# Reading replacements in a minibinder for a DUF7344 protein

The target, a DUF7344 domain-containing protein from Halobellus inordinatus, or possibly one domain of it: MDDRRRRYVLYALAEDPEWTLQELATRLVAWEEGVEDDDVGPHCRERRYISLYHTHLPKLADEDVVEFDADAERITSGERAAEVIEFLAAVE

The starting binder, 86 residues long: SIEYIYRLLREIYEFVRRRRRGGDDEARRYDLLFSLLYIISPDNFKEELVREFERELRRRGISPEEATPEEFADFLFEYIKRILRQ

Predicted complex (target, then binder):
């Protein structure tokens, strides 16, 4: 369910405004599989990493929800992150 | 057949555009709704959205020509809640 992954990125930003791509990929797998971060396998993490890098982070950046530094592989909350996260919580 | 959806979207967009800088709470709410729909919706959501909104209008006995931007916005809020439950 690729579309749920952008929602999970919103949840991650609600917890911490700054992530490495590897950390974020790990967290997404952990949520999807219901395991702890330490139990996430490298194969699953790599697949999430690839989809985040090429698809999900660019789409979130289009809406100013994230700032994605692809060269540094770092993600920070964008200008609209707090508003969108708050709105998501209100409609859930 | 989807032309009324585009009319309704245009009307909401013009409302948001005019009032965004004025800090209007309703305009802000619609702007956030569209951003969240873009972010969390499946790639094929437009076809599903049209089908579901037509079904809702039929249930209420409302012709597409008479649907208001407010009715469409209320529907979109319910639609996004369905996506979130998936």
């Amino acid at each position: 369910m690729d579309d749920r992954r952008r929602r999970y990125v919103l949840y991650a930003l609600a917890e911490d405004p700054e992530w490495t791509l590897q950390e974020l990929a790990t967290r997404l797998v952990a949520w999807e599989e219901g395991v702890e971060d330490d139990d996430v396998g490298p194969h699953c993490r790599e697949r999430r990493y690839i989809s985040l890098y090429h698809t999900h982070l660019p789409k979130l950046a289009d809406e100013d929800v994230v700032e994605f530094d692809a060269d540094a592989e770092r993600i920070t909350s964008g200008e609209r992150a707090a508003e969108v996260i708050e709105f998501l919580a209100a409609v859930e | 057949s989807i032309e009324y959806i585009y009319r309704l979207l245009r009307e909401i967009y013009e409302f948001v555009r005019r009032r965004r800088r004025g800090g209007d709470d309703e305009a802000r709410r619609y702007d956030l709704l569209f951003s969240l729909l873009y972010i969390i919706s499946p790639d094929n959501f437009k076809e599903e959205l049209v089908r579901e909104f037509e079904r809702e209008l039929r249930r209420r006995g409302i012709s597409p020509e008479e649907a208001t931007p407010e009715e469409f916005a209320d529907f979109l809020f319910e639609y996004i809640k369905r996506i979130l439950r998936q």

The target's site is mostly helical. It has a hydrophobic patch (Leu60, Val84, Phe87, Leu88, Val91) and charged residues including Arg6, Arg7, Lys59, Glu63, Arg80 and Glu83. The binder meets it mainly with helices 2 and 4.

Every structure and effect described here comes from computer prediction, not measurement. Each mutant carries replacements in the binder and is compared with the parent sequence, the best design so far.

## 1. Positions 31 and 40

What is the expected binding outcome of Asp31 to Trp with Ile40 to Asp?

Probably much diminished binding, with no reliable placement on the target. Trp31 cannot keep the salt bridge to target Arg80, and Asp40 puts a charge where Ile packed against target Arg7. Either could be responsible.

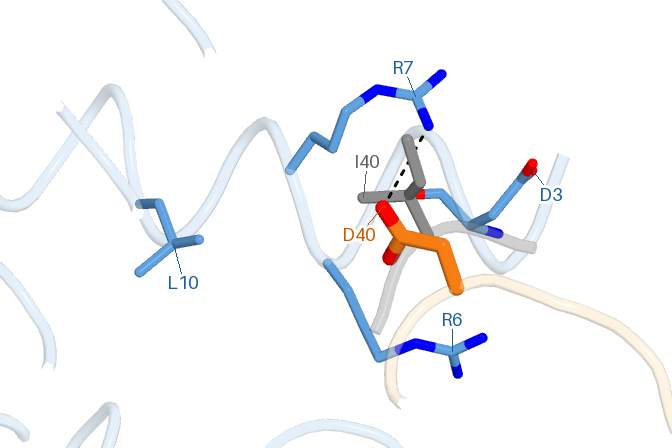
Ile40 to Asp near target Arg6 and Arg7, with the old side chain gray, the new one orange and target residues blue. Each close-up shows one of several predicted models, with close polar atoms joined by dashes; some don't hold up in repeat predictions, and the text doesn't count them.

## 2. Positions 38 and 40

Tighter or looser binding after Tyr38 to Lys and Ile40 to His?

Far looser, by prediction, and the docking is uncertain. Tyr38 lay against target Lys59 and Glu63 and hydrogen-bonded to Asp62. Lys lacks its broad ring, while His40 again makes a greasy position polar.

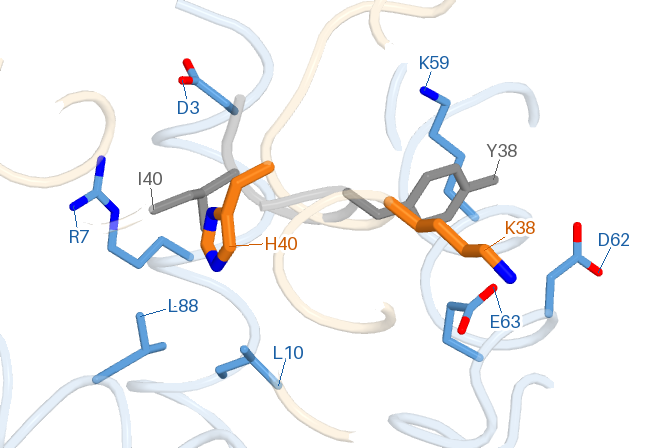
Tyr38 to Lys and Ile40 to His, with target Arg7, Lys59, Asp62 and Glu63.

## 3. Positions 41 and 77

Do Ser41 to Gln and Phe77 to Met reduce the binder's hold on the target?

No, the predicted hold is about the same. Gln41 adds a backbone hydrogen bond with target Arg6, and Met77 keeps the contact with target Phe87 while reaching Val91. The extra contacts bring no clear benefit, and the parent sequence stays.

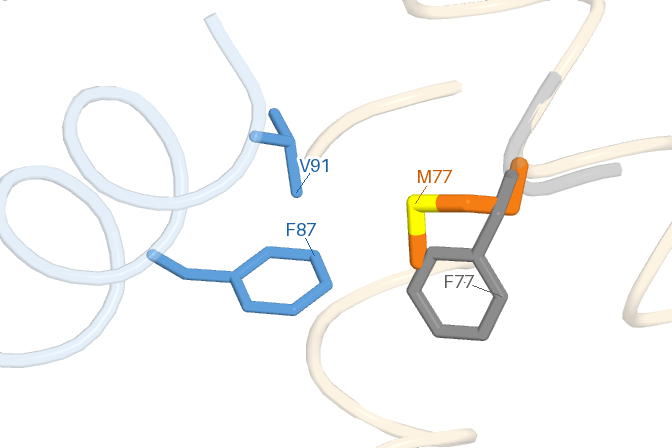
Phe77 to Met beside target Phe87 and Val91.

## 4. Positions 15 and 40

How is binding expected to respond to Phe15 to Glu with Ile40 to Leu?

It is probably unchanged, so neither replacement is kept. Position 15 has no lasting target contact in either form. Leu40 rests on target Arg7 as Ile did, suggesting that either hydrocarbon suits the nonpolar stem of that arginine.

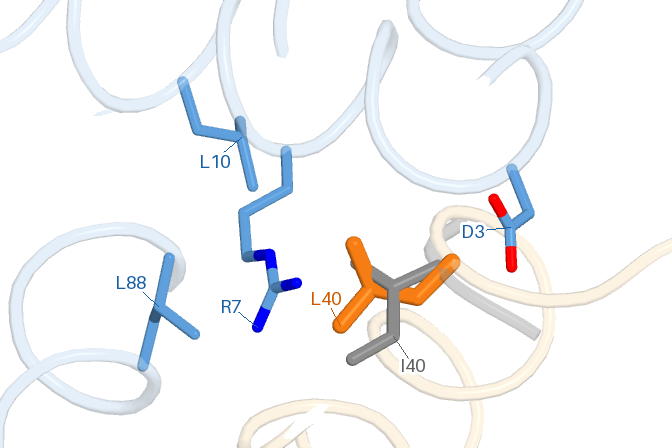
Ile40 to Leu near target Arg7, Leu10 and Leu88.

## 5. Positions 41 and 83

Is binding tighter or looser with Ser41 to His and Ile83 to Gln?

Much looser, the prediction says, with no dependable arrangement of the pair. Ser41 only grazed the target, and Ile83 made a backbone hydrogen bond with target Arg7. Gln could make that bond too, so these contacts leave the loss unexplained.

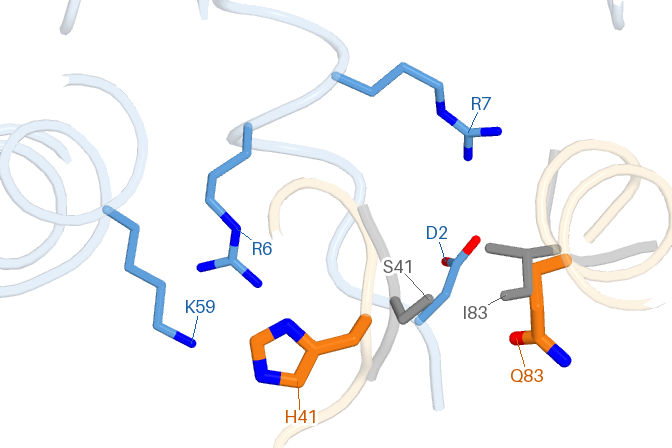
Ser41 to His and Ile83 to Gln, with target Arg6, Arg7 and Lys59.

## 6. Positions 35 and 81

Do Ser35 to Leu and Lys81 to Asp loosen the binder's grip?

Yes, the predicted grip is greatly reduced and the binder's position is in doubt. Ser35 hydrogen-bonded to target Glu63 and Arg80, which Leu's side chain cannot do. Lys81 only brushed target Val91, though reversing its charge may also matter.

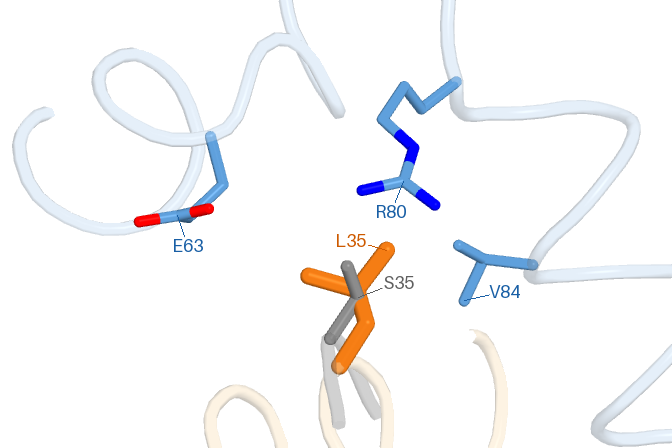
Ser35 to Leu among target Glu63, Arg80 and Val84.

## 7. Positions 35 and 84

What outcome is expected from Ser35 to Tyr with Leu84 to Tyr?

Probably far weaker binding, without a trustworthy complex. Leu84 nestled among target Arg7, Leu88, Val91 and Glu92. A rigid ring may fit poorly there, or in the space Ser35 filled.

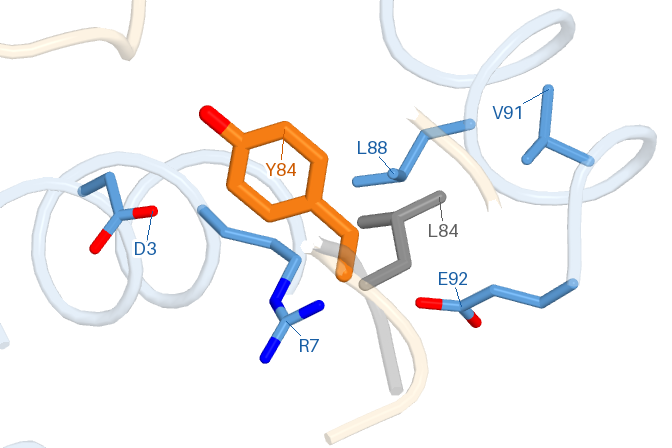
Leu84 to Tyr among target Arg7, Leu88, Val91 and Glu92.

## 8. Positions 28 and 32

Tighter or looser after Arg28 to Ser and Leu32 to Glu?

Predicted binding is far looser, with no convincing placement. Ser28 gives up the salt bridge to target Glu83. Leu32 covered target Glu83, Val84 and Phe87, where Glu would probably meet both a like charge and an oily surface.

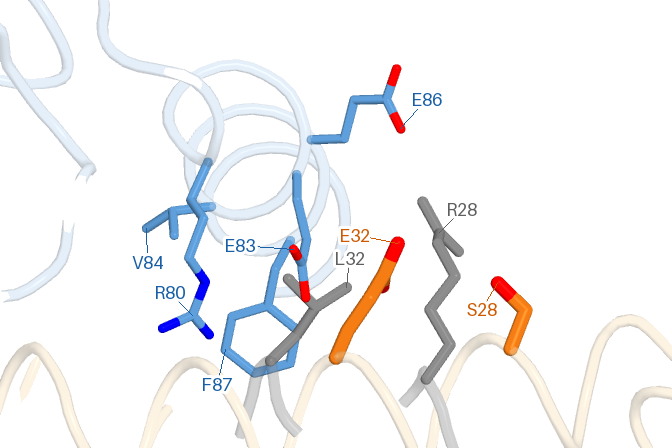
Arg28 to Ser and Leu32 to Glu, with target Glu83, Val84 and Phe87.

## 9. Positions 29 and 36

Is the hold reduced by Arg29 to Asn and Leu36 to Lys?

Yes, sharply in the prediction, which cannot place the binder with confidence. Arg29 hardly met target Phe87, but Leu36 sat against Phe87 and Leu88. Burying a charge on that patch is the likelier problem.

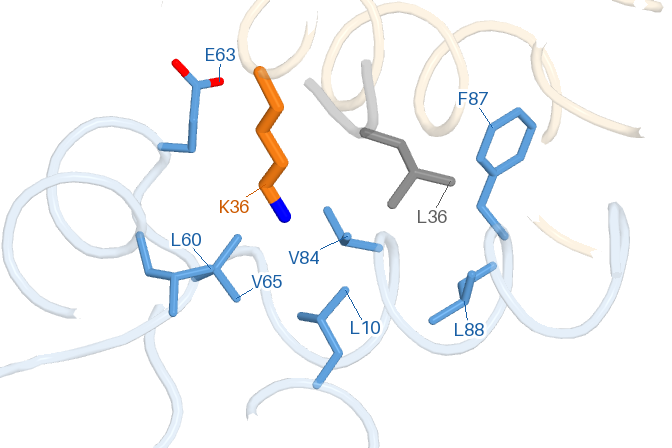
Leu36 to Lys, laid onto the parent sequence's pose, near target Val84, Phe87 and Leu88.

## 10. Positions 35 and 86

What should be expected of Ser35 to Tyr with Gln86 to Trp?

Probably much poorer binding, again with uncertain docking. Gln86 made a backbone hydrogen bond with target Arg4. Every mutant enlarging Ser35 has fared badly, which suggests a small polar side chain belongs there, although none changes it alone.

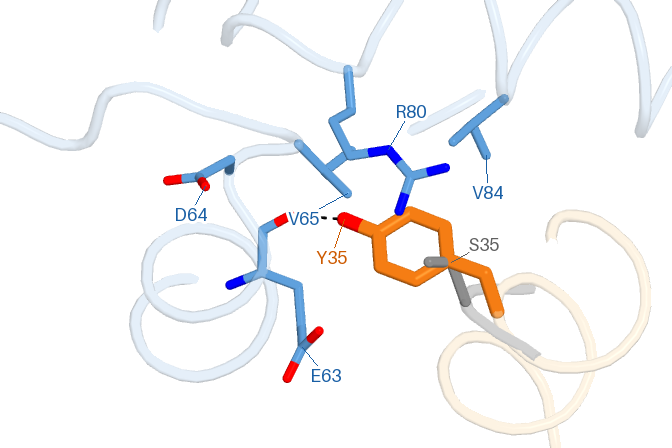
Ser35 to Tyr near target Glu63, Arg80 and Val84.

## 11. Positions 40 and 80

Tighter or looser binding after Ile40 to Leu and Ile80 to Leu?

Tighter, as modelled, and this mutant becomes the parent sequence. Leu40 stays against target Arg7, while Leu80 reaches target Val91, a contact Ile lacked. Binder Arg29 and Leu36 also pick up target Phe87 and Val84, respectively. Leu40 brought no gain in mutant 4, so Leu80 may matter more.

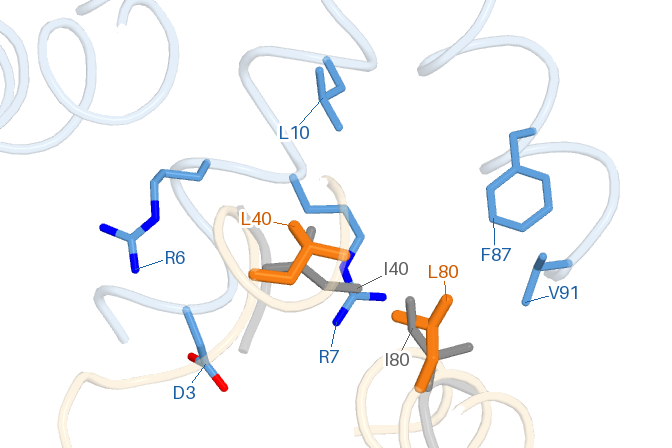
Ile40 to Leu and Ile80 to Leu, with target Arg7, Phe87 and Val91.

## 12. Positions 39 and 77

Do Ile39 to Val and Phe77 to Lys weaken the hold?

Yes, the computed hold is much weaker. The shorter Val39 keeps target Leu60, Glu63 and the backbone hydrogen bond with Arg6, but no longer packs against that arginine. Lys77 loses the contact with target Phe87.

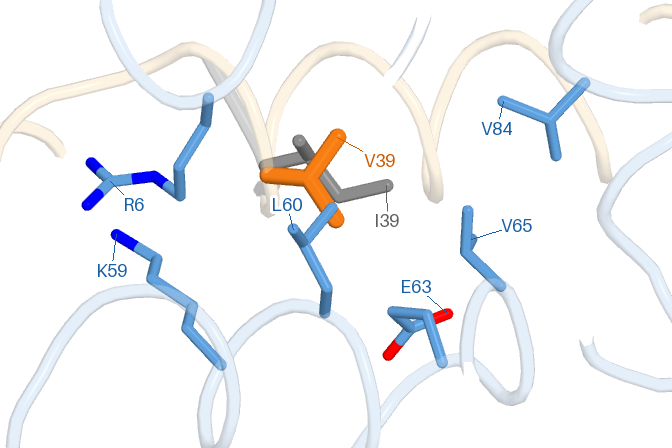
Ile39 to Val near target Arg6, Leu60 and Glu63.

## 13. Positions 41 and 77

What is the expected effect of Ser41 to Gly with Phe77 to Lys?

Probably improved binding, making this the new parent sequence. Gly41, like Ser, only skims target Arg6 and Lys59. Lys77 again leaves target Phe87, and binder Arg29 and Leu80 lose their packing, but Leu40 gains target Arg6. Glycine may let the loop settle more favorably. Since mutant 12 also carries Lys77, its loss now points toward Val39.

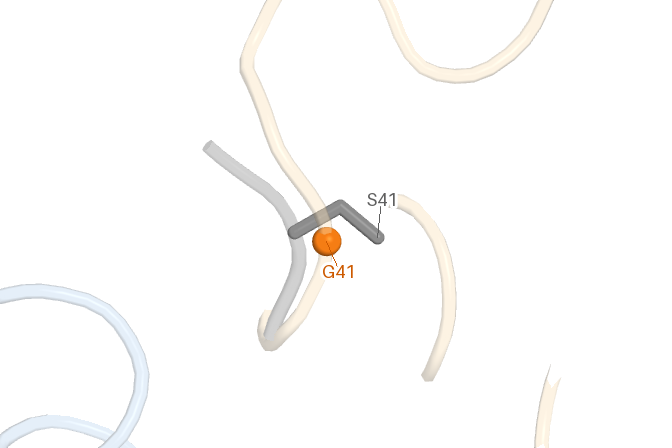
Ser41 to Gly, with no target residue near enough to draw.

## 14. Positions 33 and 41

Tighter or looser with Leu33 to Phe and Gly41 to Gln?

Far looser, by prediction. Phe33 still touches target Phe87, and Gln41 gains backbone hydrogen bonds with target Arg6 and Lys59. However, binder Leu40 loses target Arg6, and binder Arg20 approaches the like-charged target Arg80. Gln41 was tolerated in mutant 3, so bulk at 33 or the loss of glycine may be responsible.

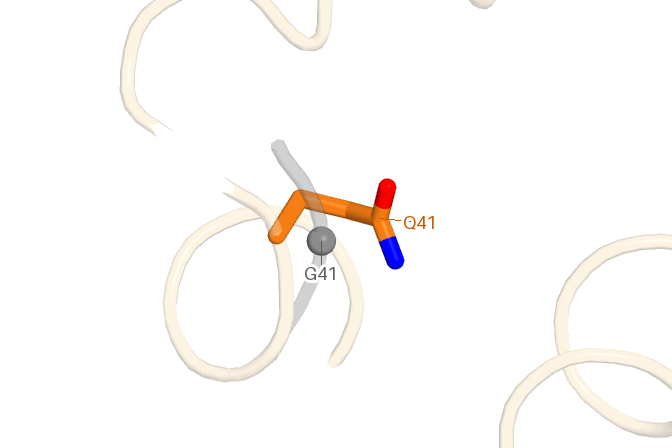
Gly41 to Gln, with no target residue within drawing range.

## 15. Positions 29 and 84

Do Arg29 to Leu and Leu84 to Trp lessen the binder's hold?

Yes, the predicted hold drops greatly. Leu29, like Arg, scarcely reaches target Phe87. Trp84 adds packing on target Arg7 and Tyr11 and a hydrogen bond to Glu92. Yet binder Ile39 and Leu40 stop packing on target Arg6, and Gln86 loses its bond to target Arg4, so the large ring may shift the binder.

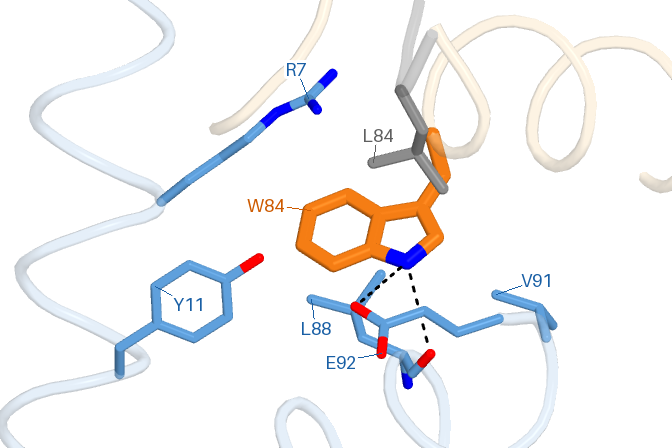
Leu84 to Trp among target Arg7, Tyr11, Leu88, Val91 and Glu92.

## 16. Positions 26 and 36

What binding outcome is expected from Glu26 to Val with Leu36 to Gly?

Probably much diminished binding. Position 26 makes no steady target contact either way. Leu36 covered target Val84, Phe87 and Leu88, whereas Gly barely reaches Leu88. Binder Leu40 and Leu80 gain contacts on that patch but apparently cannot compensate, and glycine may also destabilize the helix.

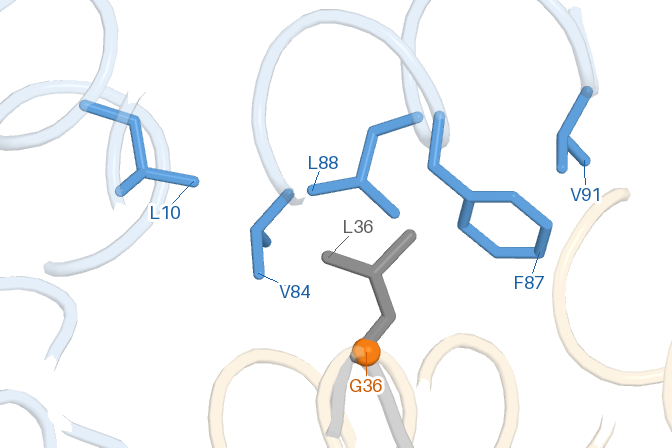
Leu36 to Gly facing target Val84, Phe87 and Leu88.

## 17. Positions 30 and 33

Tighter or looser binding after Tyr30 to Leu and Leu33 to Ala?

Tighter in the prediction, so both replacements are kept. Position 30 remains without a stable target contact. Ala33 still meets target Phe87, and binder Arg29 regains that ring. A smaller side chain may allow a closer approach, though Leu30 could contribute indirectly.

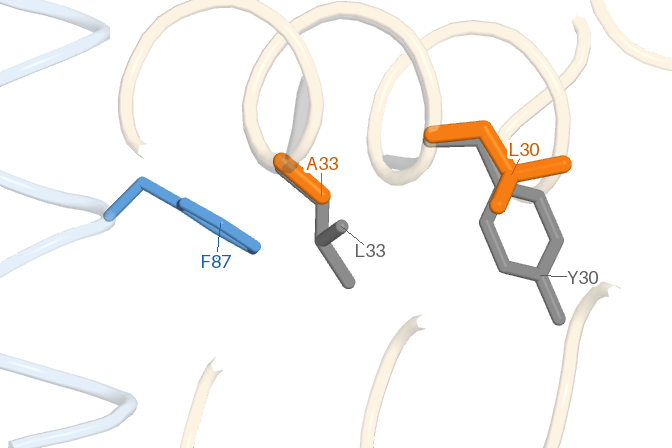
Leu33 to Ala and Tyr30 to Leu, with target Phe87.

## What this target wants from a binder

Mutant 17 is the best design overall: SIEYIYRLLREIYEFVRRRRRGGDDEARRLDLAFSLLYILGPDNFKEELVREFERELRRRGISPEEATPEEFADFLKEYLKRILRQ

It carries Leu30, Ala33, Leu40, Gly41, Lys77 and Leu80. Its modelled interface is confident, and its predicted binding is far better than the starting binder's.

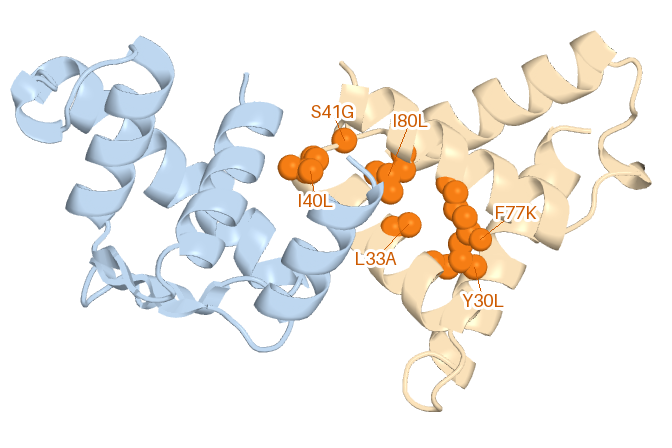
The final complex, with the target pale blue, the binder pale orange and side chains that differ from the start as orange spheres.

The predictions favor aliphatic side chains at the heart of the interface: binder Leu32, Leu36 and Leu84 on the target's Val84 to Val91 patch, and Ile39 and Leu40 against target Arg6, Arg7 and Leu60. Around them, binder Ser35 and Tyr38 supply hydrogen bonds, while Arg28, Asp31 and Asp43 pair with target Glu83, Arg80 and Lys59, respectively. Small residues at binder positions 33 and 41 and Leu at 80 accompany the gains.

The predictions disfavor charge at binder positions 32, 36 and 40, shortening at 36 or 39, bulk at 35, and aromatic rings at 33 or 84. Because replacements come in pairs, these preferences remain inferences. Added contacts alone are a poor guide, especially when packing on target Arg6 is lost.